User: The target is an ester cyclase from a Chloroflexota bacterium: MMKRPRGGKGKRAFVSGCLWQSTNSPPRLGGLGHRYVESAGRGRTSNQWRIGAAMSDEETNKAAVRRYFEEVYVRGNVEFVREFFVPSSLLAGADESNARMMQHAYSHLEVTIDDLIAEGDTVATRVTFTATHSGPLFGYPATGKPAVLTALYLFRFVDGRVRTMIVEANFYGLLVNLGLLPTPGLQAT

The starting design is a 67-residue minibinder: MSDTQELRVTLGNNELVARLNPGEAFLVLRSTFSASDEDDEDGEEKAKRFVEEAAEMIREAIERLRQ

Predicted structure:
Amino acid sequence: MMKRPRGGKGKRAFVSGCLWQSTNSPPRLGGLGHRYVESAGRGRTSNQWRIGAAMSDEETNKAAVRRYFEEVYVRGNVEFVREFFVPSSLLAGADESNARMMQHAYSHLEVTIDDLIAEGDTVATRVTFTATHSGPLFGYPATGKPAVLTALYLFRFVDGRVRTMIVEANFYGLLVNLGLLPTPGLQAT
Amino acid sequence: MSDTQELRVTLGNNELVARLNPGEAFLVLRSTFSASDEDDEDGEEKAKRFVEEAAEMIREAIERLRQ
Repeated sequence: MMKRPRGGKGKRAFVSGCLWQSTNSPPRLGGLGHRYVESAGRGRTSNQWRIGAAMSDEETNKAAVRRYFEEVYVRGNVEFVREFFVPSSLLAGADESNARMMQHAYSHLEVTIDDLIAEGDTVATRVTFTATHSGPLFGYPATGKPAVLTALYLFRFVDGRVRTMIVEANFYGLLVNLGLLPTPGLQAT
Repeated sequence: MSDTQELRVTLGNNELVARLNPGEAFLVLRSTFSASDEDDEDGEEKAKRFVEEAAEMIREAIERLRQ
């Protein structure tokens, strides 16, 4: 059964200015570099007088993003999406469904945060997923092969939770490595 | 010239652009996840559909590009 809700149009193809390259380096960070520590001391620290010691909102948001990848993808704690995102059945449900699809397709999933920057309420990150392709993916059977995918994320925060997440990834390298797409045909003349 | 293959699809909040030519090959998906005030009762089902649509777009792109 194929669900194709329609009515939408005003479709706008993205012009081919999207240049993306993936690296095949097997970067494995022992941990994500930093742990976000949500230590709220007894008696609630009064933030008004600890200006120099308090984490900025930007640092807090970056720590939340690091925790998101660790909890959801590395540890498989998909329920964490409910803490990470603003309350929304649609948003949390979509990300949970995606995470479960990845759990079924992959084993030994690791995430490397390659770049992580924040400005205002926005966090941008480039991450590399590595795994073993051990289950069905896009309707194709497992290959048992190593899987690598690099993705760009943009998170927009509201009151410490994500309201918008944009993900962009080039799947070509992954799909060629898994044998699902050919290398482009070059004539060997 | 059957070695030129390209595809461009937009379906809701998923945009896919793929090209498989000599010297230029990519399959890029962009997905936008944003909070909505609409109907939490149907949110879980809409969420599943959104993810299934993105996966289907990739699958169809694979099938098309393998031609």

Where do they meet?

Advisor: The binder's third strand pairs with the target strand spanning Arg163 to Asn170. Its helix lies across the target's helical stretch from Ser89 to Asn98, continuing toward Phe138, Tyr140 and Leu181. Every structure and outcome here is a prediction, untested by experiment.

Each mutant is built on and compared with the template, the best design so far. Residues numbered up to 67 are the binder's unless stated otherwise; higher numbers are the target's.

User: Arg30 touches Ile166 and forms a salt bridge with Glu168. Phe33 contacts Leu91, Ala94 and Met165, pairing with Met165's backbone. In which direction do Arg30Thr and Phe33Pro push binding?

Advisor: Sharply downward, in the prediction. The salt bridge and that backbone bond disappear, and the binder shifts. Proline has no amide hydrogen to donate, which probably disrupts the pairing, but either mutation could be responsible.

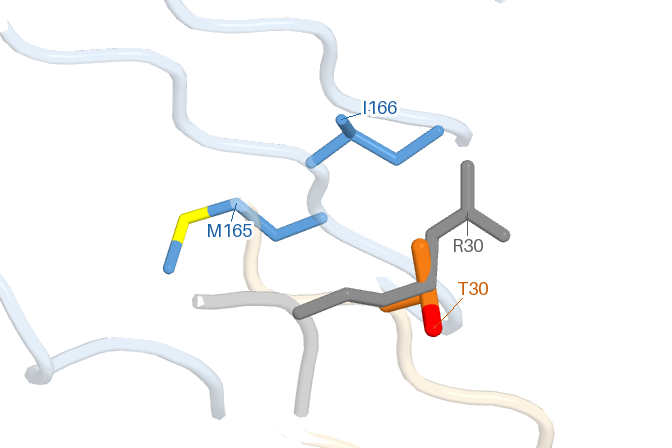
Arg30Thr near target Met165 and Ile166, old binder overlaid on the new pose; close-ups show old side chains gray, new ones orange and target residues blue. Throughout, dashed lines are the polar contacts of just the one model drawn; some don't hold up in repeat predictions, and the text doesn't count them.

User: Arg8 has no steady target contact, and loop residue Asp40 makes a backbone hydrogen bond to Ser89. Does the Arg8Met, Asp40Tyr mutant bind more tightly than the template?

Advisor: No, about as tightly by prediction, so the template stays. Met8 remains uninvolved, while Tyr40 rests against Leu90, perhaps offsetting the lost hydrogen bond.

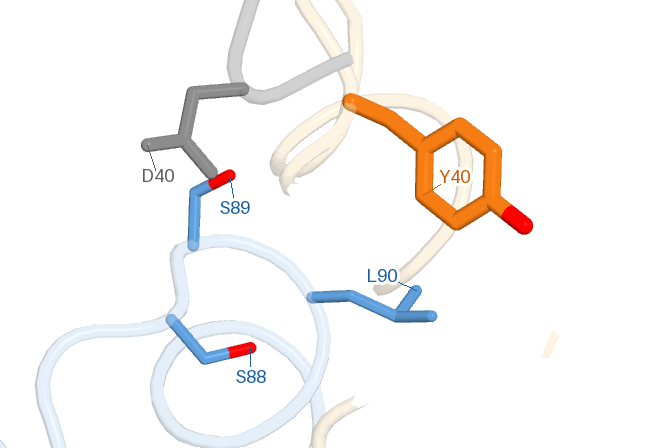
Asp40Tyr with target Ser88, Ser89 and Leu90.

User: Glu15, on the second strand, has no steady contact, while Phe33 sits against Leu91, Ala94 and Met165. Do Glu15Ser and Phe33Leu enhance binding?

Advisor: Yes, they enhance predicted binding, and this mutant becomes the template. Leu33 keeps Leu91, Ala94 and the backbone bond to Met165, though Asp40 loses its bond to Ser89. A smaller hydrophobic side chain may fit more comfortably between the target's strand and helix. Ser15 makes no steady contact, but an indirect contribution remains possible.

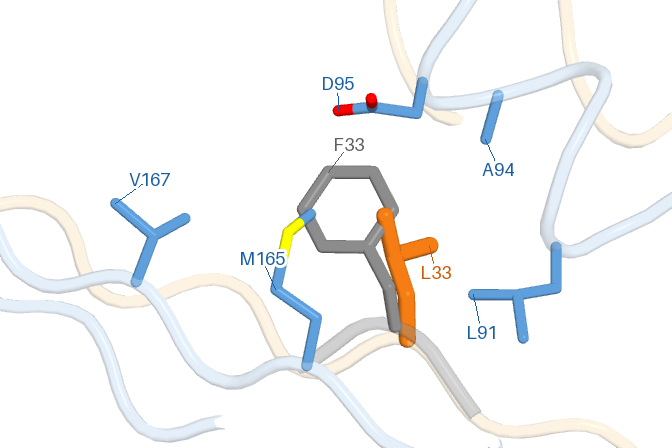
Phe33Leu with target Leu91, Ala94, Asp95, Met165 and Val167.

User: Ser31 pairs with Val167's backbone, and Gly43, in the helix, grazes Ser89 and Leu90. Are Ser31Pro and Gly43Phe bad news for binding?

Advisor: Yes, very bad news in the model. Pro31 touches Val167 without the hydrogen bond, and Leu27 loses its bond to Asn170. Phe43 meets Ser88 and Ser89. Proline likely interrupts the strand pairing, although the added bulk at 43 may also matter.

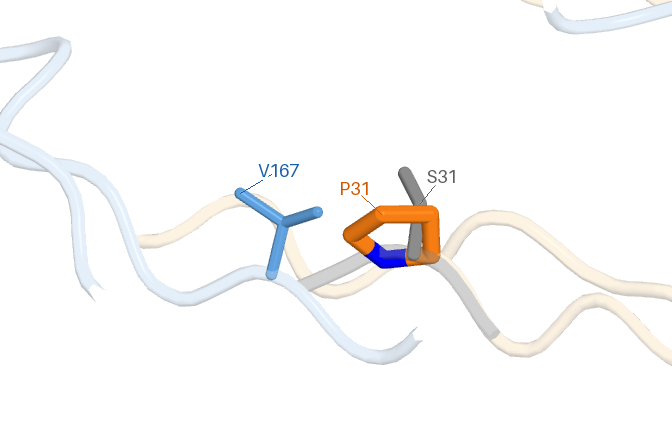
Ser31Pro with target Val167.

User: Along the helix, Lys48 brushes Ser97, and Ala55 lightly contacts Met101 and Phe138. Is binding better after Lys48Val and Ala55Lys, or not?

Advisor: Not better; it is predicted to be about unchanged. Val48 has no steady contact, and Lys55 lies against Met101. Both positions seem peripheral enough to tolerate these substitutions.

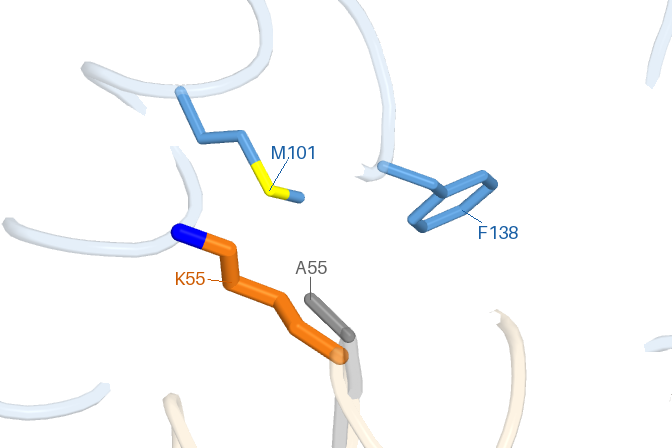
Ala55Lys with target Met101 and Phe138.

User: Leu20, on the second strand, touches Tyr172. Ser34, on the third, contacts and hydrogen-bonds to Thr164. Would Leu20Arg and Ser34Pro be worth keeping?

Advisor: Yes, computed binding improves, and both enter the template. Arg20 reaches Tyr172 and Pro182, while Pro34 only skims the target. Ala35 gains contact with Arg163, and Leu65 with Tyr172. Arginine's length may help it cover that patch. Proline is probably tolerated because the backbone bonds here come from its neighbours, 33 and 35.

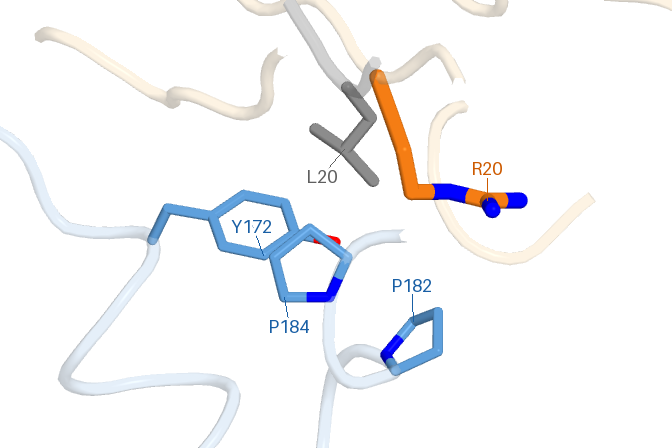
Leu20Arg with target Tyr172, Pro182 and Pro184.

User: Ala25, on the third strand, nestles against Tyr172 and Pro184. Ala54, in the helix, has no steady contact. Which way do Ala25Ser and Ala54Lys move binding?

Advisor: Steeply downward, as modelled. Ser25 keeps Tyr172 but loses Pro184, and Lys54 hydrogen-bonds to Asn98. A hydroxyl may suit that nonpolar patch poorly, or lysine may crowd its surroundings; these modest contact changes don't explain so large a drop.

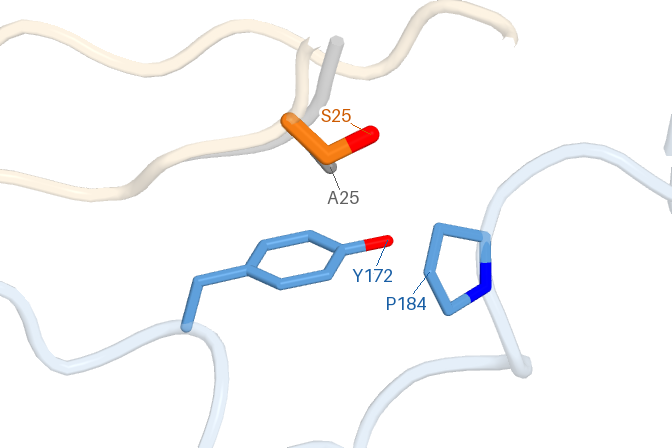
Ala25Ser with target Tyr172 and Pro184.

User: Leu33 now contacts Leu91 and Met165. Arg59, in the helix, hydrogen-bonds to Phe138's backbone and leans on Tyr140. Does Leu33Glu with Arg59Glu bind more tightly?

Advisor: No, far less tightly by prediction, and the binder can't be placed reliably. Glu33 would put a charge in hydrophobic surroundings, and Glu59 can't donate a hydrogen bond to a backbone carbonyl. Either might account for the loss.

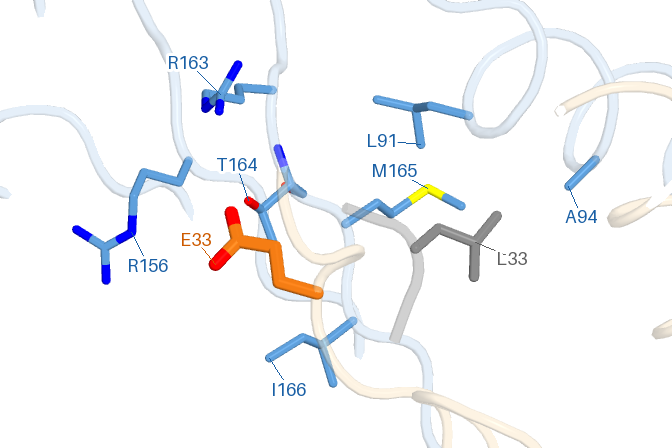
Leu33Glu, overlaid on the template's pose, with target Leu91, Ala94, Arg163 and Met165.

User: In the helix, Lys46 just reaches Leu90, while Ile62 sits among Tyr140, Leu175 and Leu181. Do Lys46Asn and Ile62Val strengthen binding?

Advisor: No, expected binding is essentially unaltered, although the binder shifts. Asn46 still grazes Leu90, and Val62 keeps the same partners. The hydrophobic cluster apparently accepts a slightly shorter branched side chain.

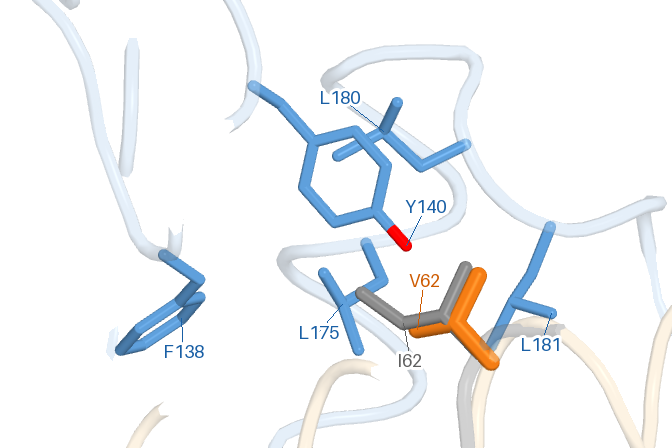
Ile62Val with target Tyr140, Leu175 and Leu181.

User: Leu33 lies against Leu91 and Met165. Glu44, in the helix, touches Ser89 and forms a salt bridge with Arg82. Are Leu33Arg and Glu44Met bad news?

Advisor: Yes, predicted binding is weaker. Arg33 keeps its partners and backbone bond, adding Ala94 and a salt bridge to Asp95. Met44 touches Gly93 and gives up the Arg82 bridge. The new charge pair may not repay that loss, or the cost of bringing a charge among hydrophobic residues.

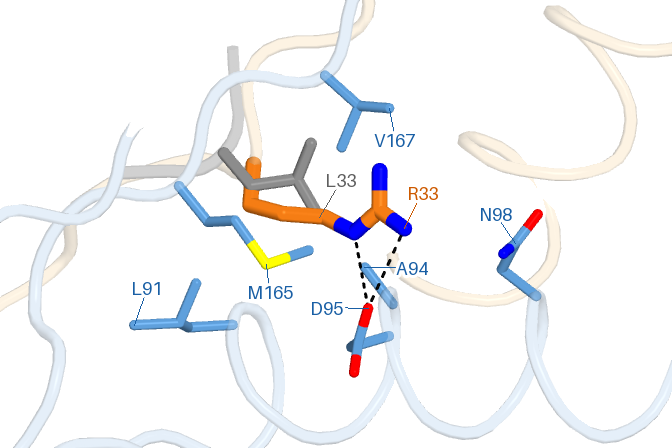
Leu33Arg with target Leu91, Ala94, Asp95 and Met165.

User: Asp40 touches Ser89, and Ala47, in the helix, fits against Leu90, Gly93 and Ala94. Is binding better after Asp40Asn and Ala47Tyr?

Advisor: No, it's computed to be worse. Asn40 has no steady contact, and Tyr47 loses Leu90. Glu44's bridge to Arg82 and Val51's contact with Ala94 also go. Since position 40 tolerated tyrosine earlier, the likelier cause is a large ring at 47 wedging the helices apart.

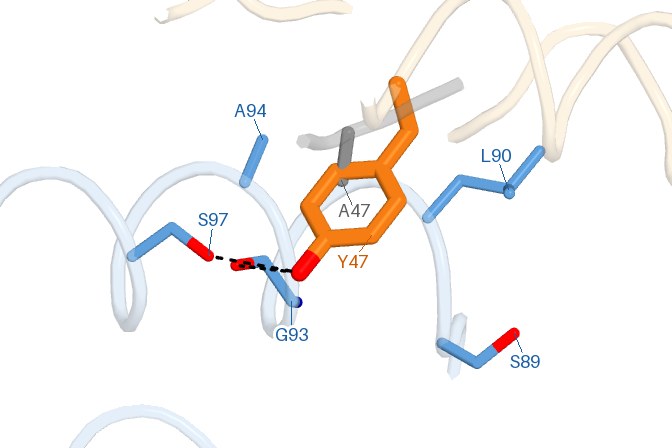
Ala47Tyr with target Leu90, Gly93 and Ala94.

User: Pro34 skims Leu90, Leu91, Arg163 and Thr164. Arg59 bonds to Phe138's backbone and touches Tyr140. Would Pro34Glu and Arg59Gln be worth adopting?

Advisor: Not especially; modelled binding barely changes, so the template stands. Glu34 touches Thr164 and forms a salt bridge with Arg163. Gln59 preserves both of arginine's interactions, suggesting that hydrogen bond donation matters more there than positive charge.

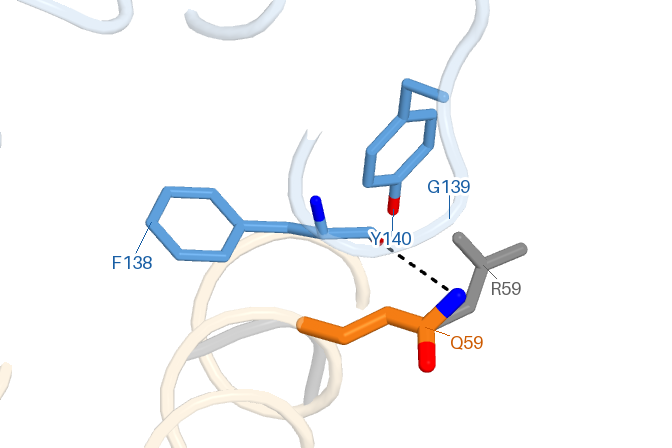
Arg59Gln with target Phe138, Gly139 and Tyr140.

User: Leu27, on the third strand, makes backbone hydrogen bonds with Asn170 and Phe171 and touches Tyr172. Ile58, in the helix, contacts Phe138 and Phe171. Where do Leu27Val and Ile58Gln send binding?

Advisor: Far downward in the prediction, leaving no trustworthy placement. Glutamine brings a polar amide to an aromatic patch, and valine shortens the reach toward Tyr172. Either could undermine this end of the interface.

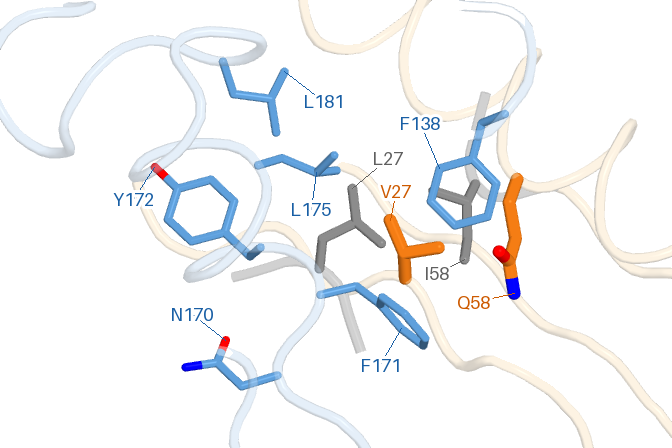
Leu27Val and Ile58Gln with target Phe138, Asn170, Phe171 and Tyr172.

User: Ser31 pairs with Val167, and Ala55 grazes Phe138. Does the Ser31Tyr, Ala55Glu mutant hold the target more tightly?

Advisor: No, less tightly, as predicted. Tyr31 keeps the backbone bond and adds side-chain contact with Val167, while Glu55 touches Met101. The contacts don't explain the decline, though the ring's bulk or the new negative charge might.

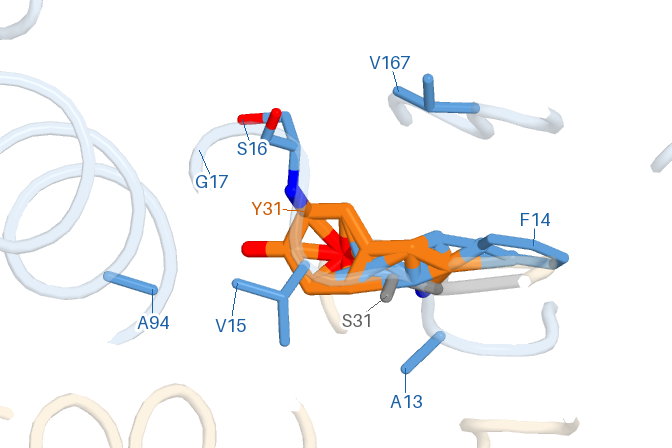
Ser31Tyr with target Ala94, Val167 and the target's segment from Ala13 to Gly17.

User: Asn21, on the second strand, brushes Gly185. Arg59 bonds to Phe138's backbone beside Tyr140. Do Asn21Val and Arg59Phe enhance binding?

Advisor: No, they greatly reduce predicted binding, and the binder shifts. Val21 has no steady contact. Phe59 touches Tyr140 but loses the hydrogen bond. That fits a need for a donor at 59, met by arginine or glutamine, though Val21 may contribute.

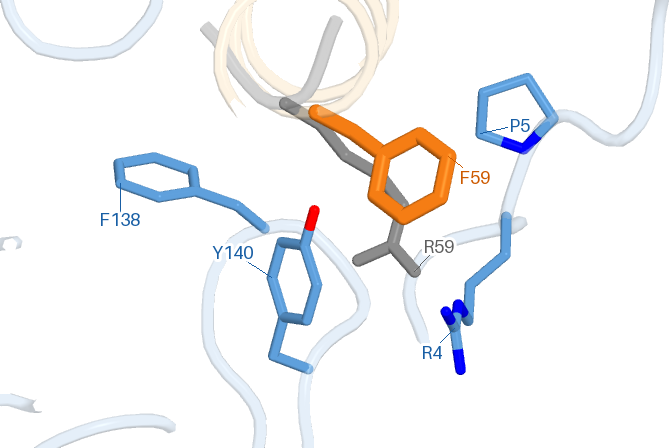
Arg59Phe with target Phe138 and Tyr140, old binder overlaid on the new pose.

User: Leu27 bonds to Asn170 and Phe171 and touches Tyr172, while Ser31 pairs with Val167. Do Leu27Arg and Ser31Thr spell trouble for binding?

Advisor: Yes, serious trouble in the model, with no dependable binding position. Arginine puts a charge beside aromatic residues, and threonine adds a branch near the paired backbones. Both positions also changed in earlier weaker mutants, so neither can be singled out.

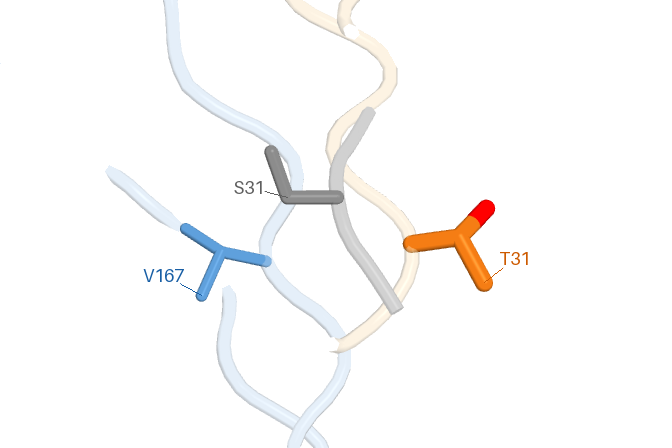
Ser31Thr with target Val167.

User: Arg30 touches Ile166 and bridges to Glu168. Arg66, at the helix's end, hydrogen-bonds to Leu180's backbone. Is binding better after Arg30Ile and Arg66Met?

Advisor: No, it's predicted to be much worse. Ile30 touches Glu168 without a salt bridge, and Met66 trades its hydrogen bond for contact with Leu180, Leu181 and Pro182. The binder shifts, losing Leu27's bond to Asn170 and Glu63's to Tyr140. Both mutants lacking Arg30 fare poorly, suggesting its bridge helps position the strand, though neither isolates it.

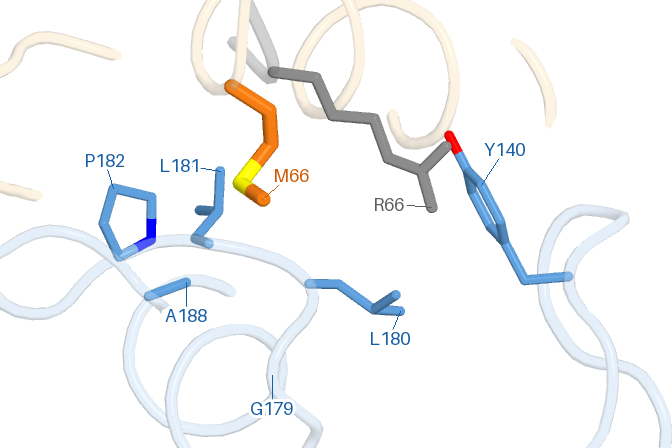
Arg66Met with target Leu180, Leu181 and Pro182.

User: Which design comes out best overall?

Advisor: The one carrying Glu15Ser, Leu20Arg, Phe33Leu and Ser34Pro: MSDTQELRVTLGNNSLVARRNPGEAFLVLRSTLPASDEDDEDGEEKAKRFVEEAAEMIREAIERLRQ

Its interface is confidently modelled, and its predicted binding is far better than the starting design's.

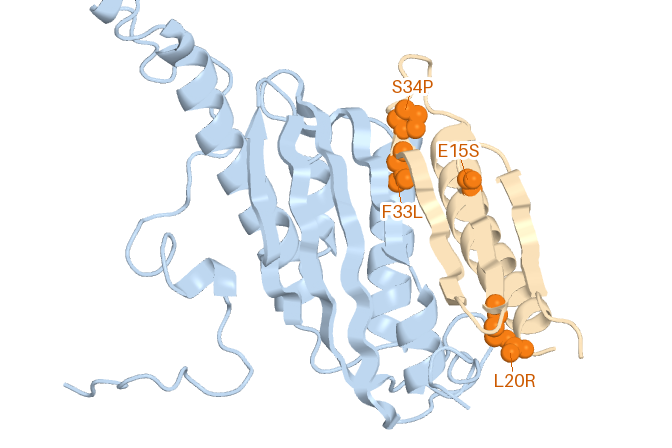
The final complex, target pale blue and binder pale orange, with side chains that differ from the start as orange spheres.

User: What does this target want from a binder?

Advisor: The predictions favor an unbroken strand pairing through binder positions 27, 29, 31, 33 and 35. Along it, they favor leucine at 27, arginine at 30 opposite Glu168, serine at 31 and leucine at 33. Proline or glutamate suits 34, and arginine at 20 and alanine at 25 cover the Tyr172 patch.

On the helix, they favor glutamate at 44 for Arg82, small residues at 47 and 54, and branched hydrophobic ones at 51, 58 and 62. Hydrogen bond donors at 59 and 66 meet the backbones of Phe138 and Leu180.

They argue against proline at 31 or 33, bulk at 31 or 47, charge at 27 or 33, and polarity at 25 or 58. Because the mutations come in pairs, each preference remains an inference.